# Fitting an antibody to a charged protein surface

How do you grip a surface where acidic, basic and greasy side chains sit close together? Each prefers a different partner, and burying an unpaired charge is costly. Our target is an Acidobacteriota protein containing a cytochrome oxidase subunit II copper A binding domain.

Target: MRTMCLPRLTLRTTVLFAALLWPIRLDFSAQAAASQPSKIKVDILAERFRFTPDQIRVRRGATVEFHLESDDTDHGFRIVGTDVDRIIPKRGRGAIDVAFTPEHAGRYTFECSKLCGAGHEFMHGELIVEE

Starting antibody Fv: VH: QVQLVQSGGGVVQPRRSLRLSCAASGFRVSRFYMHWVRQAPGKGLEWVAVINNNGGNKYYADSVKGRFTVSRDNSKNTLYLQMNSLRAEDTSVYYCARDLRVVEFDNHYTHYFDTWGQGTLVTVSS VL: QPVLTQPPSASGSPGQRVTISCSGSSSNIGALFVNWYQQLPGTAPKLLIYSDNRRASGVPDRFSGSKSGTSASLAISGLQSEDEAVYYCAASDSSLINSVVFGGGTKLTVL

The predicted pose of the binder on its target:
């Protein structure tokens, strides 16, 4: 009788529609968020033998605009595993600006890449990139 | 190397004023956010005030807003807390502290204090 | 006004492990980093842990921090008599601007 076809069709059709709608909705939400990438300005002070701040948390795809300045000697600023490697001029010789947009989530080490004294190798920090 | 040395405490009557000083060495106060934190006798820590690195922005706990003013003198490398209209509940050890800040998402900061002054007792009593 | 809740006291014997909890909300511990301070009797507070789990310079590796959801935890292994102090958690809060919220403190007694 027609009643037997209706329950089986309704049940199986409902399951199929629910599964199809869920993935499509999530994809649209993600694409809308990506149309307005975030920017974050970070002032970093370099001095023997630290960066301040030395911990920075951002989302993947955010553009980090580093403003780098030294309070003593020349220092380096290198983000390990990237093309970022710059010299921070000594106190009184100005600041530099560096932009970086991390493509992958994870922890990036940034470090002094110019020898600055006995504690040079301890001069590092983390850029923590979250999904 | 990095040090904060405080002065200016004492015993004072209610509704009077007192100015605390916090002299820094080994770093420039103009490069850091600087805070005041207090601790009533036998009690926990209470955040009081902050001045940002360029001195343009100052923020206060509700308990002191309108009565206390944080300031600094960059030529003396010294942080100040001006305390007006003092009350008995302002009786505390007052600490200055240097903030190394952690940058978080969307212009938020988490503040953490790597260096503290030795503390200055302020007693407000009749 | 945001509140961070700690047990008022904790205790342990030398060599043991002690855990101190700090409970907050989604606007502080749940969203932002937690820091920990040690205050020895008669002294200023000292930074132990920042950014949830990073030890400050000179802090022994027997001190560790962790976080789950809206709760943070300070663990002290290999407990020593010199660890007898008051321990404070602290965090910023997204509802406040540039302020800091301290927990009430936990007095640790070494038996």
């Amino acid at each position: 009788m027609r009643t037997m076809c209706l329950p089986r069709l309704t049940l199986r059709t409902t399951v199929l529609f629910a599964a199809l709608l869920w993935p499509i909705r999530l994809d649209f939400s993600a694409q809308a968020a990506a149309s307005q990438p975030s920017k974050i300005k970070v002032d970093i002070l370099a001095e023997r033998f630290r960066f301040t701040p030395d911990q920075i948390r951002v989302r993947r795809g955010a553009t980090v605009e580093f403003h780098l300045e030294s309070d003593d000697t020349d220092h380096g600023f290198r983000i390990v595993g990237t093309d970022v490697d710059r010299i921070i001029p000594k106190r009184g010789r100005g600041a530099i600006d560096v932009a970086f947009t991390p493509e992958h989530a994870g922890r990036y080490t940034f470090e002094c890449s110019k020898l600055c004294g006995a504690g040079h190798e301890f001069m590092h920090g983390e850029l923590i990139v979250e999904e | 190397q990095v040090q904060l040395v405080q002065s200016g405490g004492g015993v004072v009557q209610p509704r009077r004023s007192l100015r605390l000083s916090c002299a820094a060495s080994g770093f420039r106060v103009s490069r850091f956010y600087m805070h005041w934190v207090r601790q009533a006798p036998g009690k926990g820590l209470e955040w009081v005030a902050v001045i940002n690195n360029n001195g343009g922005n100052k923020y206060y706990a509700d308990s002191v807003k309108g009565r206390f003013t944080v300031s600094r003198d960059n030529s003396k490398n010294t942080l100040y807390l001006q305390m007006n209209s003092l009350r008995a509940e302002d009786t505390s050890v007052y600490y200055c502290a240097r903030d190394l800040r952690v940058v978080e998402f969307d212009n938020h900061y988490t503040h953490y204090f790597d260096t503290w002054g030795q503390g200055t007792l302020v007693t407000v009593s009749s | 006004q945001p509140v961070l809740t700690q047990p008022p006291s904790a205790s342990g014997s030398p060599g043991q492990r002690v855990t101190i909890s700090c409970s907050g909300s989604s606007s502080n511990i749940g969203a932002l980093f937690v820091n920990w301070y040690q205050q020895l009797p008669g002294t200023a507070p000292k930074l132990l842990i920042y950014s949830d789990n990073r030890r400050a310079s000179g802090v022994p590796d027997r001190f560790s921090g962790s976080k789950s959801g809206t709760s943070a935890s300070l663990a002290i292994s290999g407990l020593q008599s010199e660890d007898e102090a008051v321990y404070y958690c602290a965090a910023s809060d997204s509802s406040l601007i540039n302020s800091v919220v301290f927990g009430g403190g936990t007095k640790l007694t070494v038996l």

Binder residues are marked HC (heavy chain) or LC (light chain) and numbered sequentially along each chain. All structures and binding outcomes here are computed predictions, not measurements.

## Mutant 1

Problem: HC R28 forms a salt bridge with target D71 and rests against target R91, a like charge. Does HC R28→I loosen the predicted hold?

Solution: Yes, greatly, and no reliable pose emerges. Losing the salt bridge may outweigh any relief from repulsion.

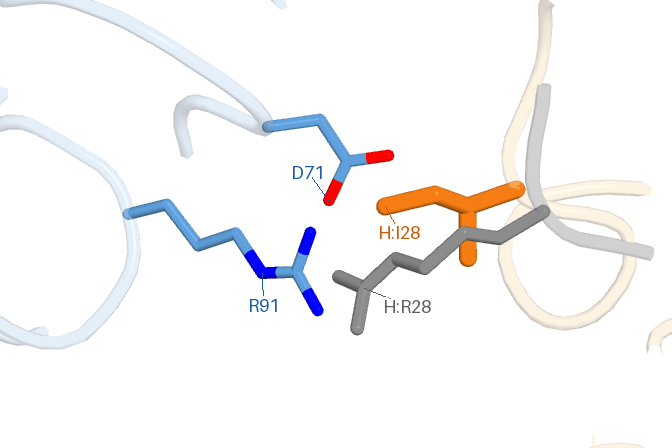
HC R28→I overlaid on the earlier pose near target D71 and R91, with the old side chain gray, the new orange and target residues blue. Throughout, dashed lines are the polar contacts of just the one model drawn; a bond that most other predictions lack is treated as absent in the text.

## Mutant 2

Problem: HC R98 lies near target R50, HC Y112 grazes target D54, and LC A31 makes a backbone hydrogen bond to target R57. Would HC R98→Y/HC Y112→M/LC A31→R beat the best design so far?

Solution: Probably not; it is predicted to fall far short, without a trustworthy pose. Another arginine near target R57 could be repelled, but no edit is isolated.

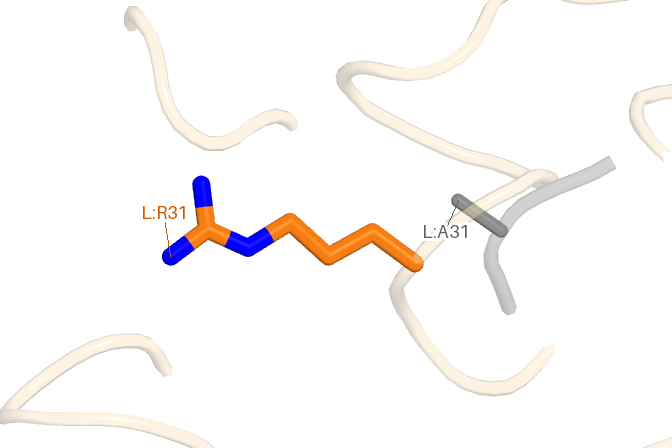
LC A31→R, with no target residue near enough to draw.

## Mutant 3

Problem: LC R54 pairs with target E126 but sits near positively charged target R107. What would you expect from LC R54→Y?

Solution: Expect weaker binding. The tyrosine hydrogen-bonds to target R107 and E126 and lies against Q55, E126 and I128. These contacts apparently fail to repay the lost salt bridge.

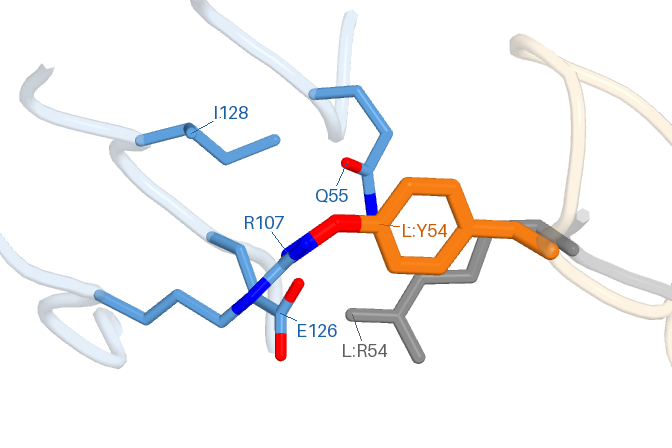
LC R54→Y with target Q55, R107, E126 and I128.

## Mutant 4

Problem: LC S51 only brushes target Q55. True or false: LC S51→R is predicted to bind less tightly than the best design so far.

Solution: True, by a wide margin, and the model finds no convincing pose. Arginine may be too bulky here.

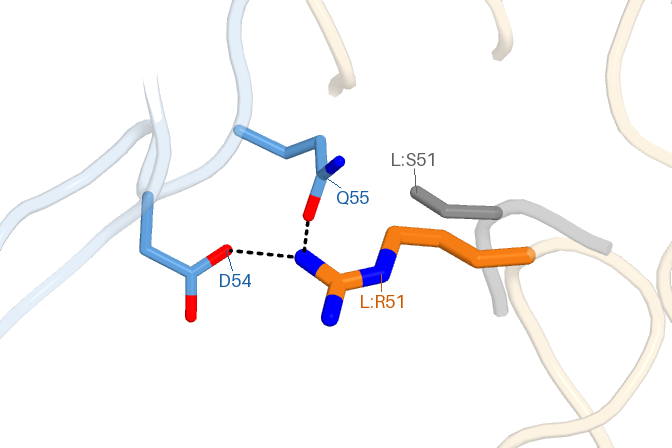
LC S51→R with target D54 and Q55.

## Mutant 5

Problem: HC F32 rests on target L45 and T52, HC F105 covers target R57, V58, R59 and E130, and LC L32 grazes target R57. Would you expect HC F32→N/HC F105→R/LC L32→D to help?

Solution: No, it should severely hinder engagement, and placement becomes uncertain. Removing both aromatic rings plausibly costs packing, though the blame cannot be divided.

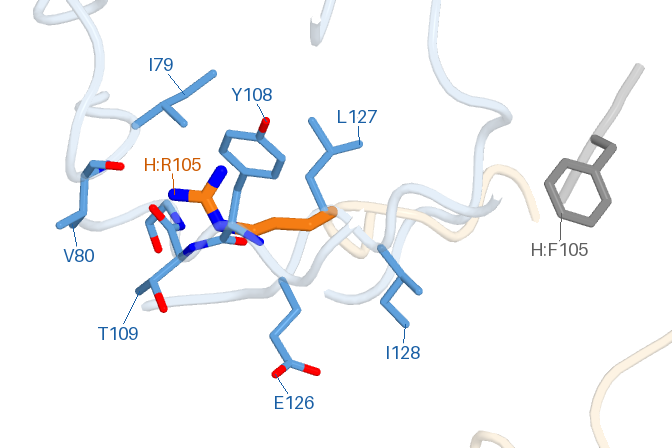
HC F105→R overlaid on the earlier pose, with target residues including Y108, F110 and I128.

## Mutant 6

Problem: HC V103 touches target V42 and I56 and makes backbone hydrogen bonds with target Q55 and R57. HC F105 covers target R57–R59 and E130, while HC N107 skims target I40. How would HC V103→I/HC F105→Y/HC N107→D change engagement?

Solution: It weakens predicted engagement. The old contacts persist, HC I103 also reaches target P53, and HC Y105 adds a backbone hydrogen bond to target R57. The contacts do not explain the decline.

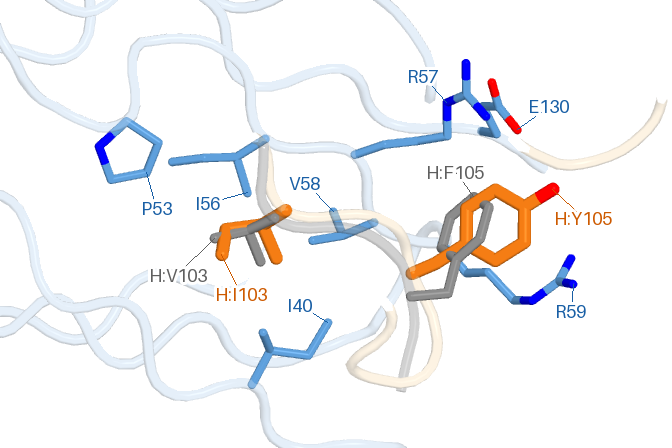
HC V103→I/HC F105→Y with target residues including P53, I56, R57 and E130.

## Mutant 7

Problem: HC F32 rests on target L45 and T52, HC R101 grazes target P53, and LC R54 pairs with target E126 near R107. Does HC F32→Y/HC R101→Y/LC R54→Y loosen the predicted hold?

Solution: No, the modelled hold becomes firmer, and all three edits carry forward. HC Y32 keeps target T52 and trades L45 for a hydrogen bond to E47. HC Y101 settles against target P53, and LC Y54 hydrogen-bonds to target R107 and E126.

Elsewhere, LC S51 gains a hydrogen bond to target Q55 and LC Y50 loses one to target D54. HC L100 leaves target T52, and HC R98 moves away from target R50. Since LC R54→Y alone did worse, the gain probably comes from the HC edits or the combination.

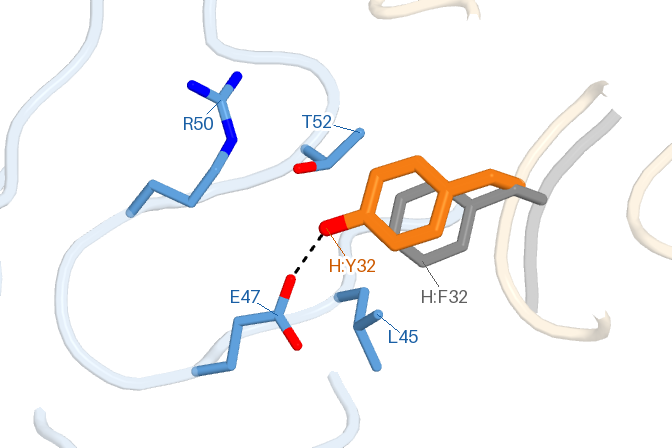
HC F32→Y with target L45, E47, R50 and T52.

## Mutant 8

Problem: HC F105 covers target R57–R59 and E130, LC Y50 brushes target Q55, and LC Y54 bonds to target R107 and E126. Would HC F105→N/LC Y50→G/LC Y54→K beat the best design so far?

Solution: Probably not; predicted binding is far weaker, with no dependable pose. Each edit removes an aromatic ring, so lost packing is a plausible shared cause.

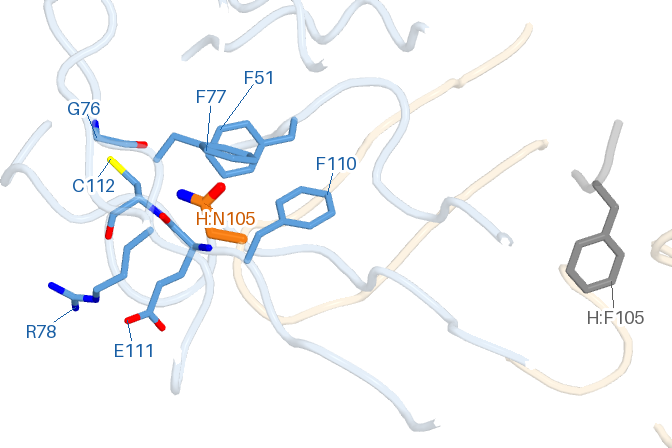
HC F105→N overlaid on the earlier pose, with target residues including F77, R78 and F110.

## Mutant 9

Problem: HC Y101 lies against target P53. What would you expect from HC Y101→W?

Solution: Expect roughly unchanged binding, so tyrosine stays. Tryptophan also reaches target T52, but either ring seems sufficient to cover the proline.

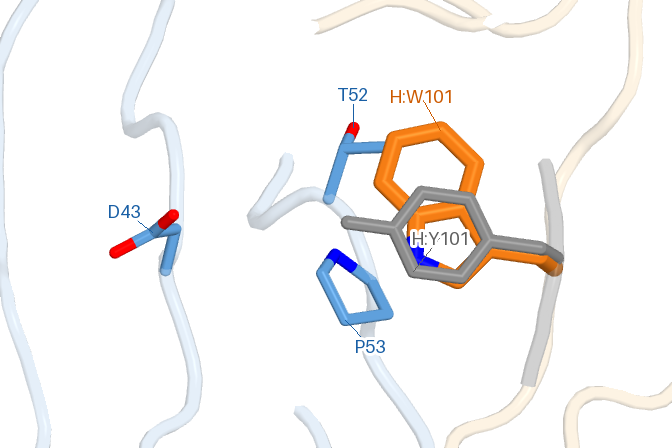
HC Y101→W with target D43, T52 and P53.

## Mutant 10

Problem: LC Y50, a framework residue, brushes target Q55. True or false: LC Y50→R is predicted to bind less tightly than the best design so far.

Solution: False; it is predicted to bind much more tightly and carries forward. The arginine forms a salt bridge with target D54 and hydrogen-bonds to Q55. Its reach and charge likely suit this acidic, polar spot.

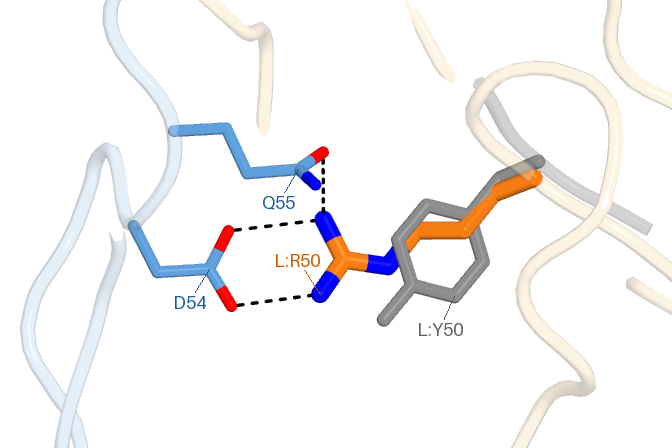
LC Y50→R with target D54 and Q55.

## Mutant 11

Problem: LC N53 makes no lasting contact with the target. Would you expect LC N53→S to help?

Solution: No, predicted engagement is about the same, and asparagine stays. Serine finds no steady partner either, which probably explains the indifference.

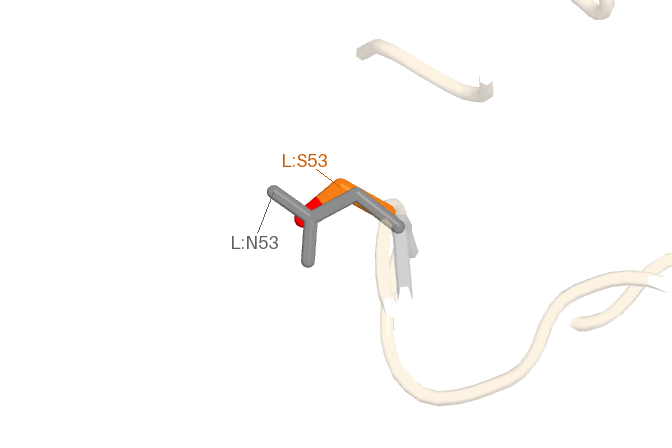
LC N53→S, with no target residue near enough to draw.

## Mutant 12

Problem: HC L100 now leans on target R50. How would HC L100→Y change engagement?

Solution: It sharply weakens predicted engagement. Yet the tyrosine hydrogen-bonds to target R50 and touches R50 and T52, while HC D114 gains a salt bridge to that arginine. HC Y32 loses target T52. Crowding is possible, but the contacts do not account for so large a drop.

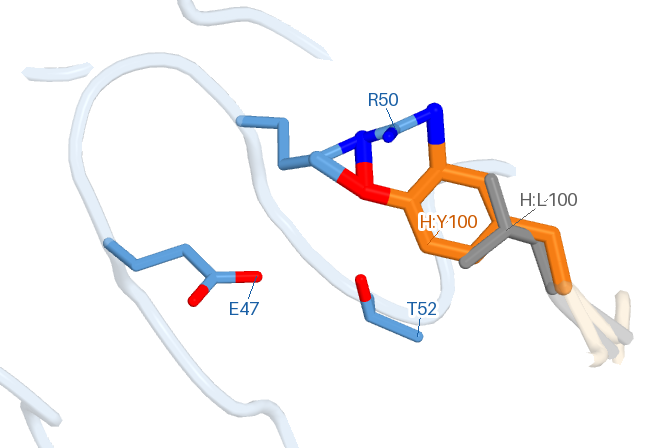
HC L100→Y with target E47, R50 and T52.

## Mutant 13

Problem: HC E104 pairs with target R57, HC Y112 skims target R50 and D54, and LC S51 hydrogen-bonds to target Q55. Does HC E104→Y/HC Y112→E/LC S51→G loosen the predicted hold?

Solution: Yes, greatly, leaving no credible pose. Losing the salt bridge and the serine hydroxyl could both matter, as could placing an acid near target D54.

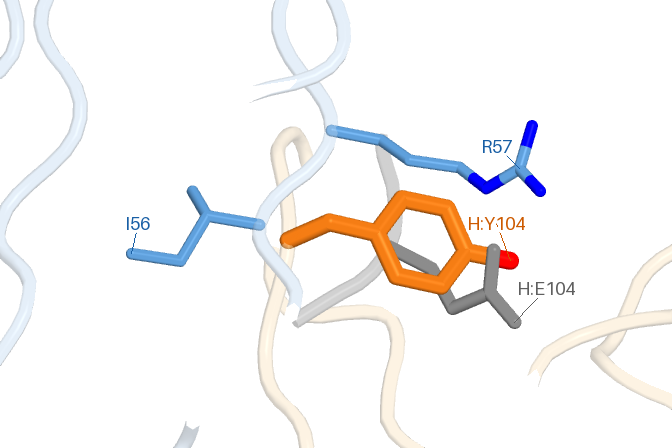
HC E104→Y with target I56 and R57.

## Mutant 14

Problem: HC D114 has no steady target partner. Would HC D114→E beat the best design so far?

Solution: Most likely, yes; predicted binding improves, and the edit is kept. Glutamate forms a salt bridge with target R50, probably helped by its extra methylene. The pose also shifts, and HC Y32 loses target T52.

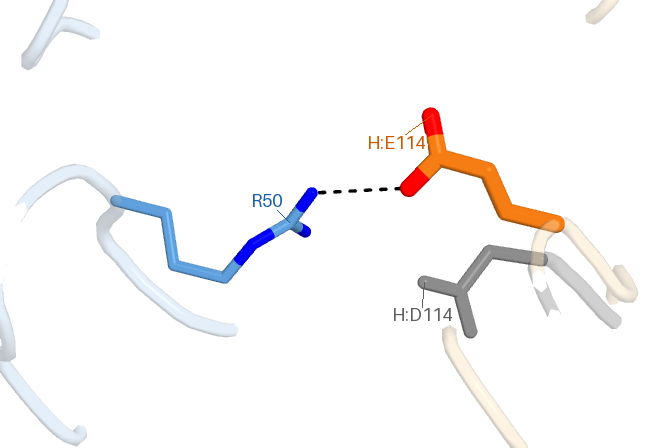
HC D114→E with target R50.

## What the predictions favor

The best design overall carries HC F32→Y/HC R101→Y/HC D114→E/LC Y50→R/LC R54→Y. It has a confidently modelled interface and is predicted to bind far better than the start.

Final design: VH: QVQLVQSGGGVVQPRRSLRLSCAASGFRVSRYYMHWVRQAPGKGLEWVAVINNNGGNKYYADSVKGRFTVSRDNSKNTLYLQMNSLRAEDTSVYYCARDLYVVEFDNHYTHYFETWGQGTLVTVSS VL: QPVLTQPPSASGSPGQRVTISCSGSSSNIGALFVNWYQQLPGTAPKLLIRSDNYRASGVPDRFSGSKSGTSASLAISGLQSEDEAVYYCAASDSSLINSVVFGGGTKLTVL

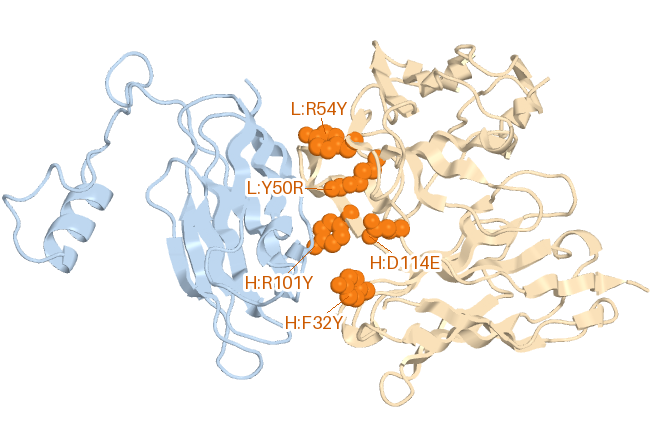
The final complex, with the target pale blue, the binder pale orange and changed side chains as orange spheres.

The predictions favor matching the target's charges. Use arginine at LC 50 for target D54 and glutamate at HC 114 for target R50, each supported by a single edit. Keep HC R28 for target D71. The model also pairs HC R31 with target E69 and D71, and HC E104 with target R57.

Between these charges, keep HC V103 bonded to the backbone of target Q55 and R57, HC F105 over target R57–R59, and a ring at HC 101 on target P53. Tyrosines at HC 32 and LC 54 offer hydrogen bonds to target E47 and to R107 and E126, respectively, though they helped only as part of a combination.

Avoid arginine at LC 51, tyrosine at HC 100, and removing several aromatic rings at once. On this surface, extra contacts alone do not ensure better predicted binding.